Reading a nanobody against an LprI-like domain from Vibrio ezurae, edit by edit

The target is the lysozyme inhibitor LprI-like N-terminal domain-containing protein from Vibrio ezurae, numbered straight along the chain shown: MGMNDCYAKEYQSWDSELNRAYNALGGSNNEGLKIAQRDWIRFRDSQLNYLKAEFDNRQGTKWILEYDVLRNRLIKEQVERLQIIYHTDN
The starting nanobody, numbered the same way: QVQLVETGGGLVQPGGSLRLSCTASGFTITFYAMTWYRQAPGKQRELVAVIDAIDGYTNYTDSVRGRFTISRDNTKNMVYLQMNSLKPEDTAVYYCNVGYNWSWGQGTQVTVSS

Backbone model:
Amino acid sequence: MGMNDCYAKEYQSWDSELNRAYNALGGSNNEGLKIAQRDWIRFRDSQLNYLKAEFDNRQGTKWILEYDVLRNRLIKEQVERLQIIYHTDN
Amino acid sequence: QVQLVETGGGLVQPGGSLRLSCTASGFTITFYAMTWYRQAPGKQRELVAVIDAIDGYTNYTDSVRGRFTISRDNTKNMVYLQMNSLKPEDTAVYYCNVGYNWSWGQGTQVTVSS
Repeated sequence: MGMNDCYAKEYQSWDSELNRAYNALGGSNNEGLKIAQRDWIRFRDSQLNYLKAEFDNRQGTKWILEYDVLRNRLIKEQVERLQIIYHTDN
Repeated sequence: QVQLVETGGGLVQPGGSLRLSCTASGFTITFYAMTWYRQAPGKQRELVAVIDAIDGYTNYTDSVRGRFTISRDNTKNMVYLQMNSLKPEDTAVYYCNVGYNWSWGQGTQVTVSS
């Protein structure tokens, strides 16, 4: 419970920052960014679906923590990627 | 904590219209597909409509296609289901959900009287 709560709170922070960074770069009015973000969403979902399918037969909570770690890493990496672009334009 | 709250249900005559709203908190809906489901008494929950992330491509179950419209407002973090030409078989509790979340809210009751 406590460890899952920590990952959920971390994810919420990255989720909020991803939305902010996306909109700061023009959001869906920036066609190239929209396409790139859509591709990232597909990549994110494929990675998480693969992990779930690979470990679905393994009982217990260990793979759930690995899932949460991957989910946070994927979103954090995308936030950082967009932040690089934003800071370069400054 | 992901939370999805459905509102807008009610009692309506056949042929009438209702607009359901889903307020999301704990995440931003922009980068997620959002879905409406419904569950009639004694039946399993069934998919009604889906709206894809970002671009908002939509798809519907056959029984509601042309009558229902799913939409999203990313700035308000809300999803809608406009239901027109309602029929008694549309009577159900309606739920919204996000693809990675397996928990369900209370839903909103739609009743179409014959």
Every structure and every outcome here is computed, not measured, so the binding effects described are model predictions and experiments might show something different.

The first design carries Thr30→Leu + Phe31→Leu + Asp52→Gln + Ala53→His. The first two positions are in CDR1, the others in CDR2. In the parent sequence, Thr30 hydrogen-bonds to the target's Asn19. Phe31 packs against the target's Leu18, Asn19, Tyr22, Gln37 and Ile41, and its backbone bonds to Arg44. Asp52 forms a salt bridge with the target's Arg38, which also takes a hydrogen bond from the Ala53 backbone. What happens when all four change? Predicted affinity is far lower, and the parent sequence stays. The model finds no placement it trusts, so there are no new contacts to read. A likely factor is that Gln52 has no charge to offer Arg38, though four edits moved together.

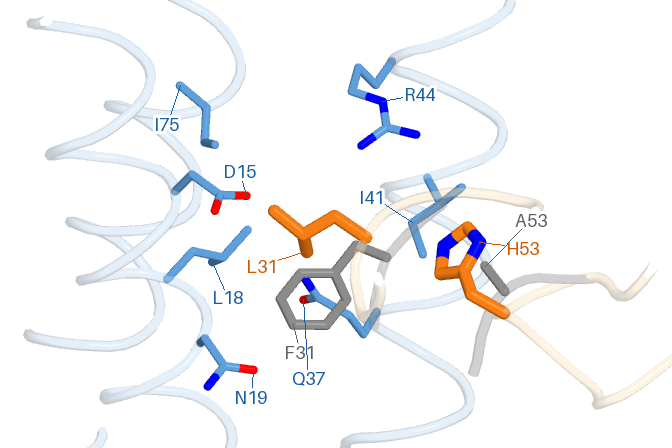
Close-up of Phe31→Leu and Ala53→His, the variant laid onto the earlier design's pose, with the old side chains gray, the new ones orange, and the target's Asp15, Leu18, Asn19, Gln37, Ile41, Arg44 and Ile75 blue. In every panel, a dashed line is a polar contact in that particular model; a bond that most other predictions lack is treated as absent in the text.

Next comes Thr28→Ser + Tyr32→Asp + Asp52→His + Ala53→Ser. Thr28, in CDR1, bonds to the target's Asp15 through both backbone and side chain, and rests on Asn19. Tyr32 hydrogen-bonds to the target's Tyr11 and packs on Arg44. Asp52 and Ala53 hold Arg38 as before. With this design, predicted affinity is lower, and the parent sequence is kept. Again the binding pose is too uncertain to describe. Asp32 gives up an aromatic ring, which may be part of the cost.

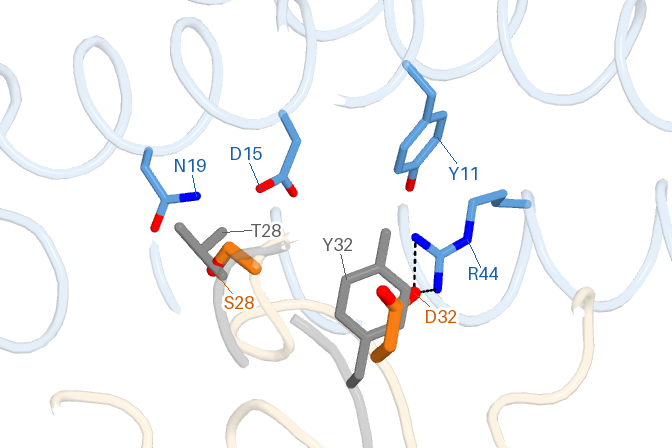
Close-up of Tyr32→Asp and Thr28→Ser, with the target's Tyr11, Asp15, Asn19 and Arg44 drawn.

Now a pair: Phe27→Leu + Tyr100→Asn. Phe27, in CDR1, only grazes the target's Asp15, and Tyr100, in CDR3, has no lasting contact at all. Predicted affinity is higher, so this becomes the new parent sequence. Leu27 lightly meets the target's Tyr11 and Asp15. Asn100 comes near Arg44, Asp45, Leu48, Asn49 and Tyr67. Elsewhere, Ala53 now packs on Ile41, while Asp52 loses its salt bridge with Arg38. Perhaps a smaller polar side chain at 100 sits more easily among these mixed neighbors, but the two edits are not separated.

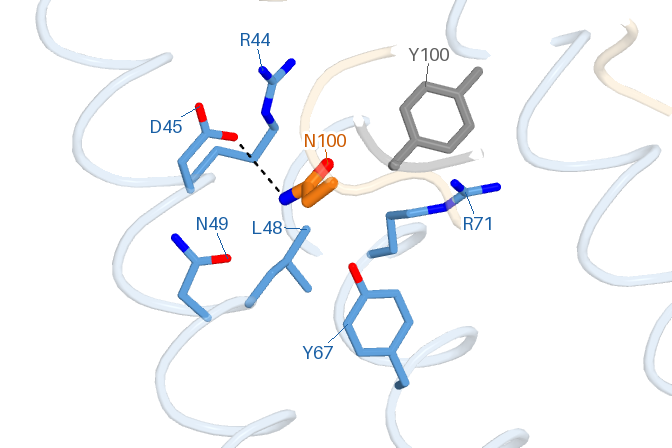
Close-up of Tyr100→Asn, with the target's Arg44, Asp45, Leu48, Asn49, Tyr67 and Arg71 drawn.

From that parent, the next design makes Leu27→His + Thr28→Arg + Tyr32→Trp + Asp52→Ala. Leu27 has its light touch on Tyr11 and Asp15, Thr28 its two bonds to Asp15, and Tyr32 its contacts with Tyr11 and Arg44. Asp52 now merely brushes the target's Arg42. Predicted affinity drops by a large margin, and the parent sequence remains. No reliable pose emerges. Trp32 keeps an aromatic ring but lacks tyrosine's hydroxyl, which may matter for the bond to Tyr11.

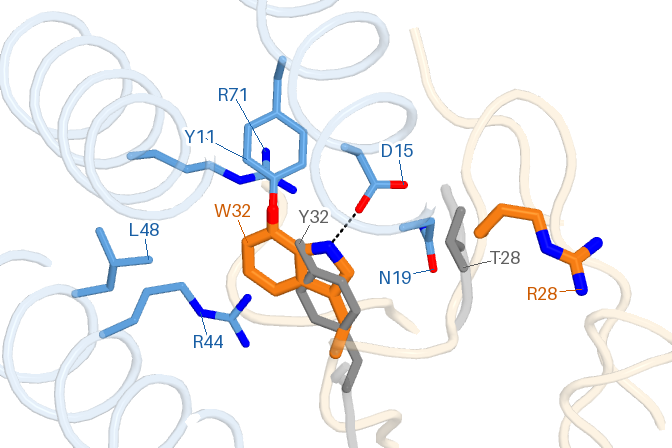
Close-up of Tyr32→Trp and Thr28→Arg, with the target's Tyr11, Asp15, Asn19, Arg44, Leu48 and Arg71 drawn.

Position 32 changes again in Tyr32→Val + Ala53→Leu. Tyr32 is still bonding to Tyr11 and lying on Arg44, and Ala53 packs on the target's Ile41. The result is another far lower predicted affinity, so nothing is carried forward. The model cannot settle how this variant sits. Valine has neither ring nor hydroxyl, so it probably cannot replace what Tyr32 does, although Leu53 may also contribute.

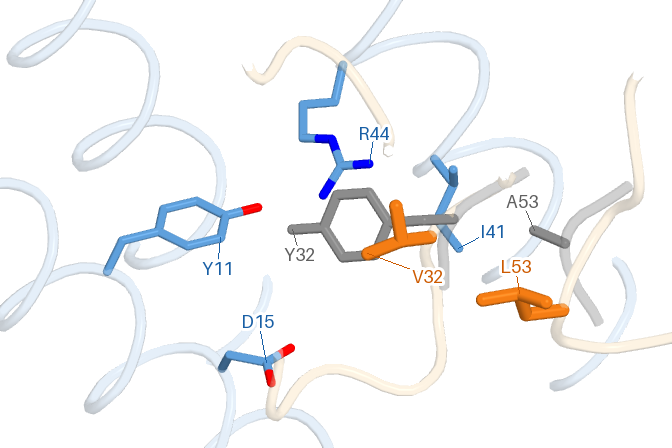
Close-up of Tyr32→Val and Ala53→Leu, with the target's Tyr11, Asp15, Ile41 and Arg44 drawn.

The following design combines Tyr32→Phe + Asp52→Lys + Asp55→Phe + Trp102→Glu. Besides Tyr32's contacts, the parent has Asp52 brushing Arg42, Asp55 in CDR2 packing on and salt-bridging the target's Arg38, and Trp102 in CDR3 lightly meeting Tyr67. Predicted affinity is far lower, and the parent sequence stands. The interface is left unresolved. Phe55 cannot form a salt bridge, and Lys52 brings positive charge toward a target surface rich in arginine. Either could hurt.

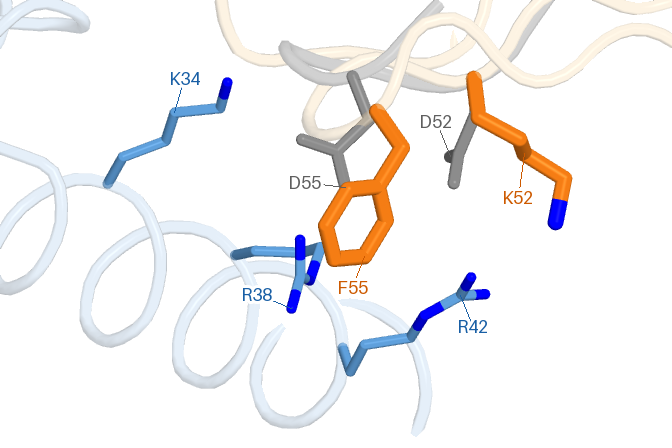
Close-up of Asp55→Phe and Asp52→Lys, the variant laid onto the earlier design's pose, with the target's Lys34, Arg38 and Arg42 drawn.

Gentler substitutions follow: Leu27→Ile + Thr28→Gln + Asp52→Glu + Asn101→Leu. Leu27 and Asp52 make only slight contacts, Asn101 in CDR3 makes none that last, and Thr28 holds Asp15 twice. Predicted affinity is lower, and the parent sequence is retained. This time the contacts can be read. Gln28 keeps its backbone bond to Asp15 and its packing on Asn19, but loses the side-chain bond to Asp15. Ile27 grazes only Asp15, and neither Glu52 nor Leu101 finds a steady partner. Tyr32 gains a bond to Asp15, while Asp55 stops packing on Arg38. The lost polar contact at 28 may explain some of the drop.

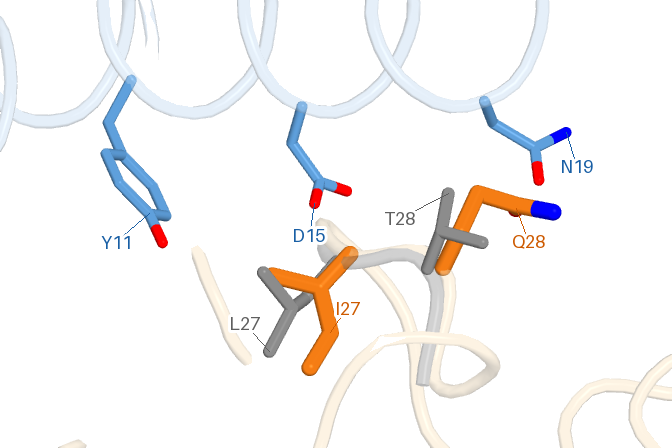
Close-up of Thr28→Gln and Leu27→Ile, with the target's Tyr11, Asp15 and Asn19 drawn.

Consider next Gly26→Arg + Leu27→Met + Ile54→His + Asp55→Glu. Gly26, in CDR1, skims the target's Gln12, and Leu27 is equally light on Tyr11 and Asp15. In CDR2, Ile54 packs on the target's Lys34, Gln37 and Ile41, next to Asp55 and its salt bridge with Arg38. Predicted affinity falls steeply, leaving the parent sequence in place. No dependable contacts come out of the model. Histidine is more polar than isoleucine and probably a poorer partner for Ile41. Glu55 keeps the negative charge, yet that does not save the design.

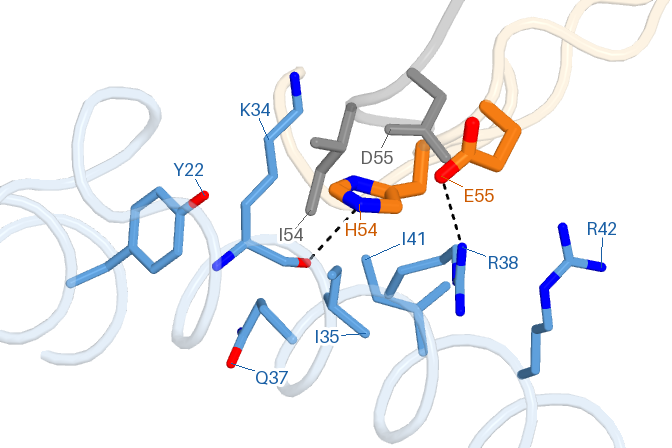
Close-up of Ile54→His and Asp55→Glu, with the target's Tyr22, Lys34, Ile35, Gln37, Arg38, Ile41 and Arg42 drawn.

What if the replacements are closer relatives? Here we have Gly26→Ala + Phe31→Tyr + Ala53→Met + Ile54→Leu. Phe31 and Ile54 both pack on Gln37 and Ile41 of the target, Ala53 also meets Ile41, and Gly26 skims Gln12. Predicted affinity is far lower, and the parent sequence continues. The pose is not defined well enough to interpret. Tyr31 adds a polar hydroxyl to a side chain that lies partly against greasy residues, a possible penalty that this combination cannot isolate.

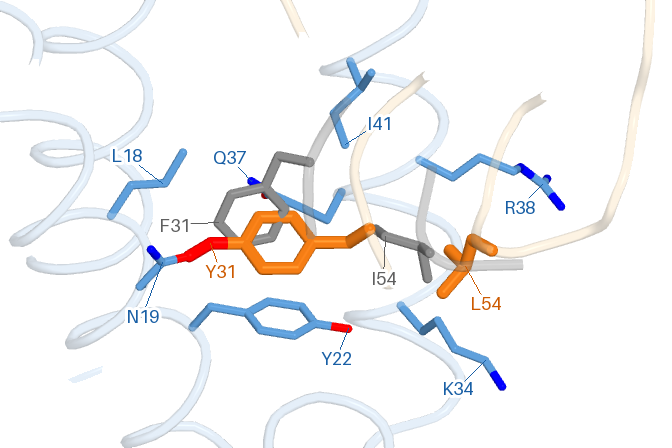
Close-up of Phe31→Tyr and Ile54→Leu, with the target's Leu18, Asn19, Tyr22, Lys34, Gln37, Arg38 and Ile41 drawn.

The next set is Thr28→Val + Tyr32→Phe + Asn100→Tyr + Asn101→Leu. It touches Thr28 with its bonds to Asp15, Tyr32 with its bond to Tyr11, Asn100 with its light contacts from Arg44 to Tyr67, and the unattached Asn101. Predicted affinity is much lower, and the parent sequence is unchanged. The model offers no firm binding arrangement. Val28 and Phe32 both lack the hydroxyl of the residue they replace, so lost hydrogen bonds are a reasonable suspicion.

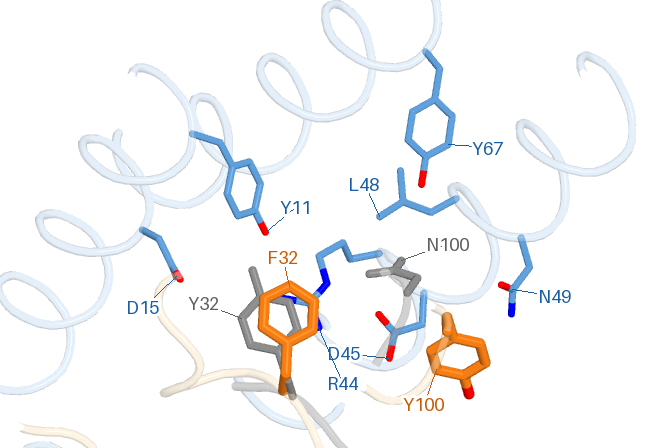
Close-up of Asn100→Tyr and Tyr32→Phe, with the target's Tyr11, Asp15, Arg44, Asp45, Leu48, Asn49 and Tyr67 drawn.

Only two positions move in Phe31→Asn + Ile54→Val. Both belong to the greasy part of the interface: Phe31 on Leu18, Asn19, Tyr22, Gln37 and Ile41, and Ile54 on Lys34, Gln37 and Ile41. Predicted affinity is far lower, so the parent sequence holds. Its new contacts remain unknown. Asn31 is small and polar where a large aromatic ring had been, which probably costs packing; Val54 is a milder trim.

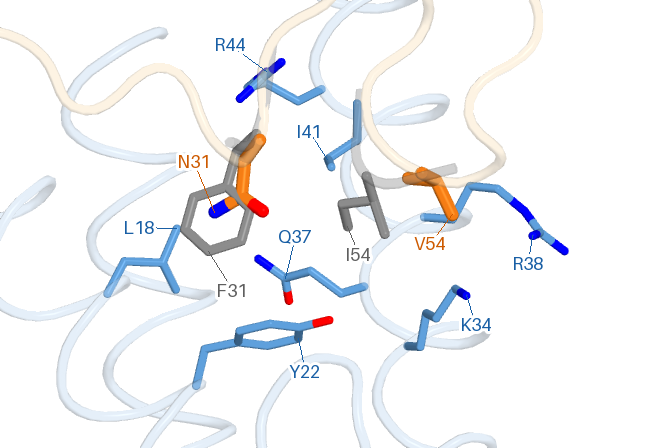
Close-up of Phe31→Asn and Ile54→Val, the variant laid onto the earlier design's pose, with the target's Leu18, Tyr22, Lys34, Gln37, Arg38, Ile41 and Arg44 drawn.

Then Phe31→Tyr + Tyr32→Phe + Ile54→Trp + Asp55→Ile, four neighbors in two loops. The parent has Phe31 and Ile54 packed around Ile41, Tyr32 bonded to Tyr11, and Asp55 paired with Arg38. Predicted affinity is again far lower, and the edits are dropped. No settled pose is available. Ile55 cannot answer Arg38's positive charge, a plausible contributor among several.

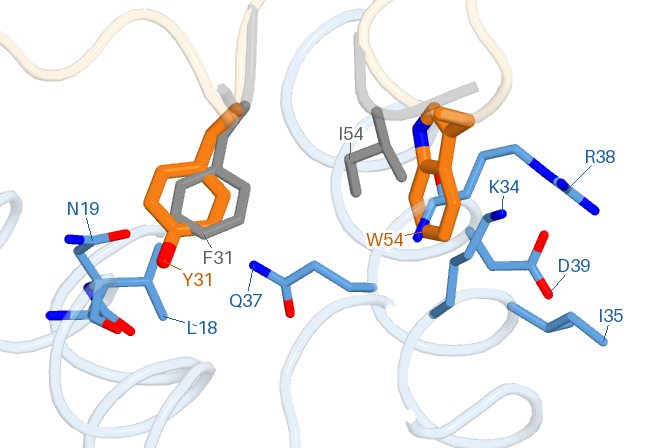
Close-up of Ile54→Trp and Phe31→Tyr, the variant laid onto the earlier design's pose, with the target's Leu18, Asn19, Lys34, Ile35, Gln37, Arg38 and Asp39 drawn.

A smaller design makes Thr28→Asn + Asn101→His. Thr28 bonds to Asp15 by backbone and side chain, and Asn101 has no steady contact. Predicted affinity is essentially unchanged, and the parent sequence is kept. Asn28 retains the backbone bond to Asp15, but its side chain now bonds to Asn19. His101 packs on the target's Tyr11 and Arg71 and bonds to Arg71. Ile54 also packs on Arg38, Asp55 pairs with Arg42, and Trp102 packs on Tyr67. The contacts alone do not explain why so many additions bring no predicted gain.

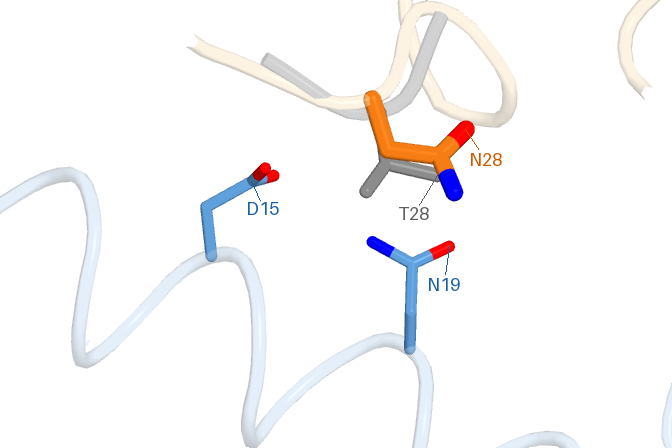
Close-up of Thr28→Asn, with the target's Asp15 and Asn19 drawn.

CDR3 is the focus of Asn100→Glu + Trp102→Phe. Asn100 sits loosely among Arg44, Asp45, Leu48, Asn49 and Tyr67, and Trp102 lightly meets Tyr67. Predicted affinity is about level with the parent sequence, which stays. Phe102 now packs on Arg71, while Glu100 lies close to the target's Asp45, negative beside negative. Asp55 also loses its packing on Arg38. The new packing and the charge clash may offset each other.

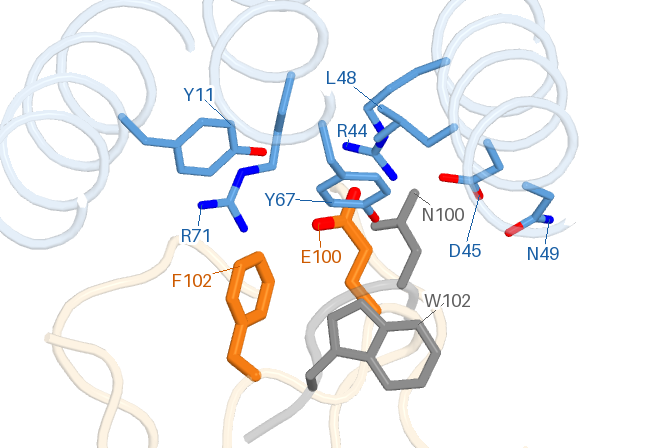
Close-up of Asn100→Glu and Trp102→Phe, with the target's Tyr11, Arg44, Asp45, Leu48, Asn49, Tyr67 and Arg71 drawn.

Asn28 and His101 return in Thr28→Asn + Thr30→Ile + Asp52→Glu + Asn101→His. In this parent, Thr30 has no steady contact and Asp52 only brushes Arg42. Predicted affinity is higher, and this design becomes the parent sequence. Asn28 bonds to Asp15 through its backbone and to both Asp15 and Asn19 through its side chain. Ile30 grazes Asn19, Tyr22 and Ser28, and Tyr32 gains a bond to Asp15. Glu52 and His101 have no steady contact. Since Asn28 and His101 made no difference as a pair, Ile30 and Glu52 seem to matter in this setting, but which one does more is open.

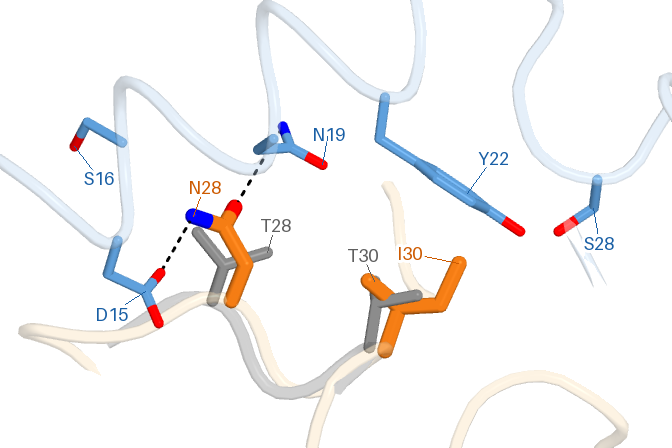
Close-up of Thr28→Asn and Thr30→Ile, with the target's Asp15, Ser16, Asn19, Tyr22 and Ser28 drawn.

On this new parent comes Ala33→Thr + Ala53→Pro + Asn100→Leu + Trp102→Phe. Ala33, in CDR1, and Trp102 have no steady contacts. Ala53 packs on Ile41, and Asn100 bonds to and packs on Asp45. Predicted affinity is higher, so all four edits are carried forward. Leu100 packs on Arg44, Asp45 and Leu48, and its backbone bonds to Tyr67 and Arg71. Phe102 packs on Tyr11 and Arg71, His101 on Lys52 and Tyr67. Thr33 grazes Asp45, and Pro53 stays on Ile41. Greater greasy contact from CDR3 is a likely contributor.

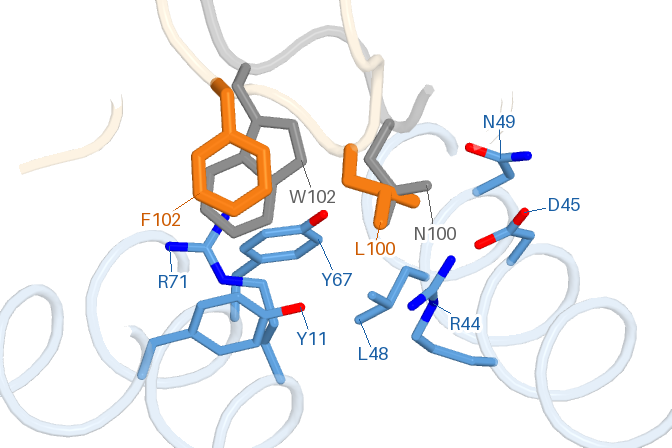
Close-up of Asn100→Leu and Trp102→Phe, with the target's Tyr11, Arg44, Asp45, Leu48, Asn49, Tyr67 and Arg71 drawn.

The same region changes in Leu27→Val + Thr33→Gln + Leu100→Phe + Phe102→Thr. Leu27 and Thr33 make slight contacts with Asp15 and Asp45. Leu100 and Phe102 have the fuller CDR3 contacts just described. Predicted affinity is lower, and the parent sequence stays. Val27 packs on Asp15, but Gln33 and Thr102 have no steady contact. Phe100 packs on Asp45, Leu48 and Asn49 without the backbone bonds to Tyr67 and Arg71, and His101 loses Lys52 and Tyr67. Thr102 has no aromatic ring, which probably explains part of the lost packing.

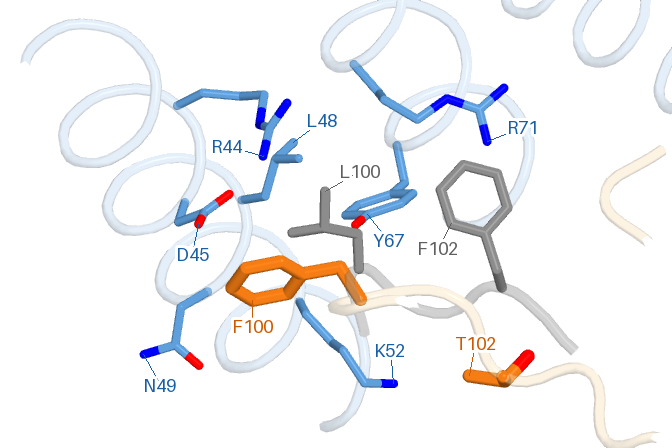
Close-up of Leu100→Phe and Phe102→Thr, with the target's Arg44, Asp45, Leu48, Asn49, Lys52, Tyr67 and Arg71 drawn.

The best design overall is therefore the one that brought in Thr33, Pro53, Leu100 and Phe102, with predicted affinity far higher than the starting nanobody's: QVQLVETGGGLVQPGGSLRLSCTASGLNIIFYTMTWYRQAPGKQRELVAVIEPIDGYTNYTDSVRGRFTISRDNTKNMVYLQMNSLKPEDTAVYYCNVGLHFSWGQGTQVTVSS

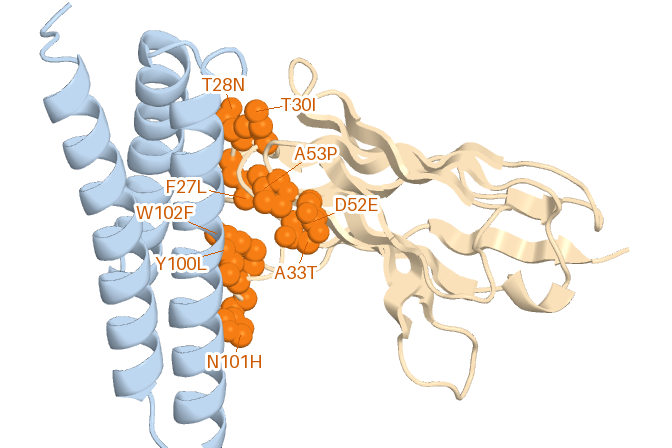
The whole final complex, with the target pale blue, the binder pale orange, and the side chains that differ from the start shown as orange spheres.

So what does this target want from a binder? The predictions favor an aromatic, greasy anchor at 31, where Phe packs around Leu18, Tyr22 and Ile41. Leu, Tyr and Asn there all appear in designs with far lower predicted affinity. They favor Tyr at 32, with both ring and hydroxyl, facing Tyr11, Asp15 and Arg44; Asp, Trp, Val and Phe all come with losses. In CDR2, they favor keeping Ile54 against Ile41 and Asp55 opposite Lys34 and Arg38. Even close relatives such as Leu or Val at 54, or Glu at 55, appear only in designs that fare far worse. Other edits were always present, so none of these positions is proven alone.

At 28, a small polar side chain that can reach Asp15 and Asn19 looks suitable. Asn appears in one neutral design and one improved one, whereas Ser, Arg, Gln and Val appear only in weaker ones. In CDR3, Leu100 and Phe102 accompany a gain, with Phe102 near Tyr11 and Arg71. Glu100 is best avoided beside Asp45, though its design merely broke even, and Glu or Thr at 102 comes with losses. Position 52 is less clear: Glu appears in both a weaker and a stronger design. The sensible course, as the predictions have it, is to leave 31, 32, 54 and 55 alone and explore 28, 30 and the CDR3 tip, ideally one edit at a time.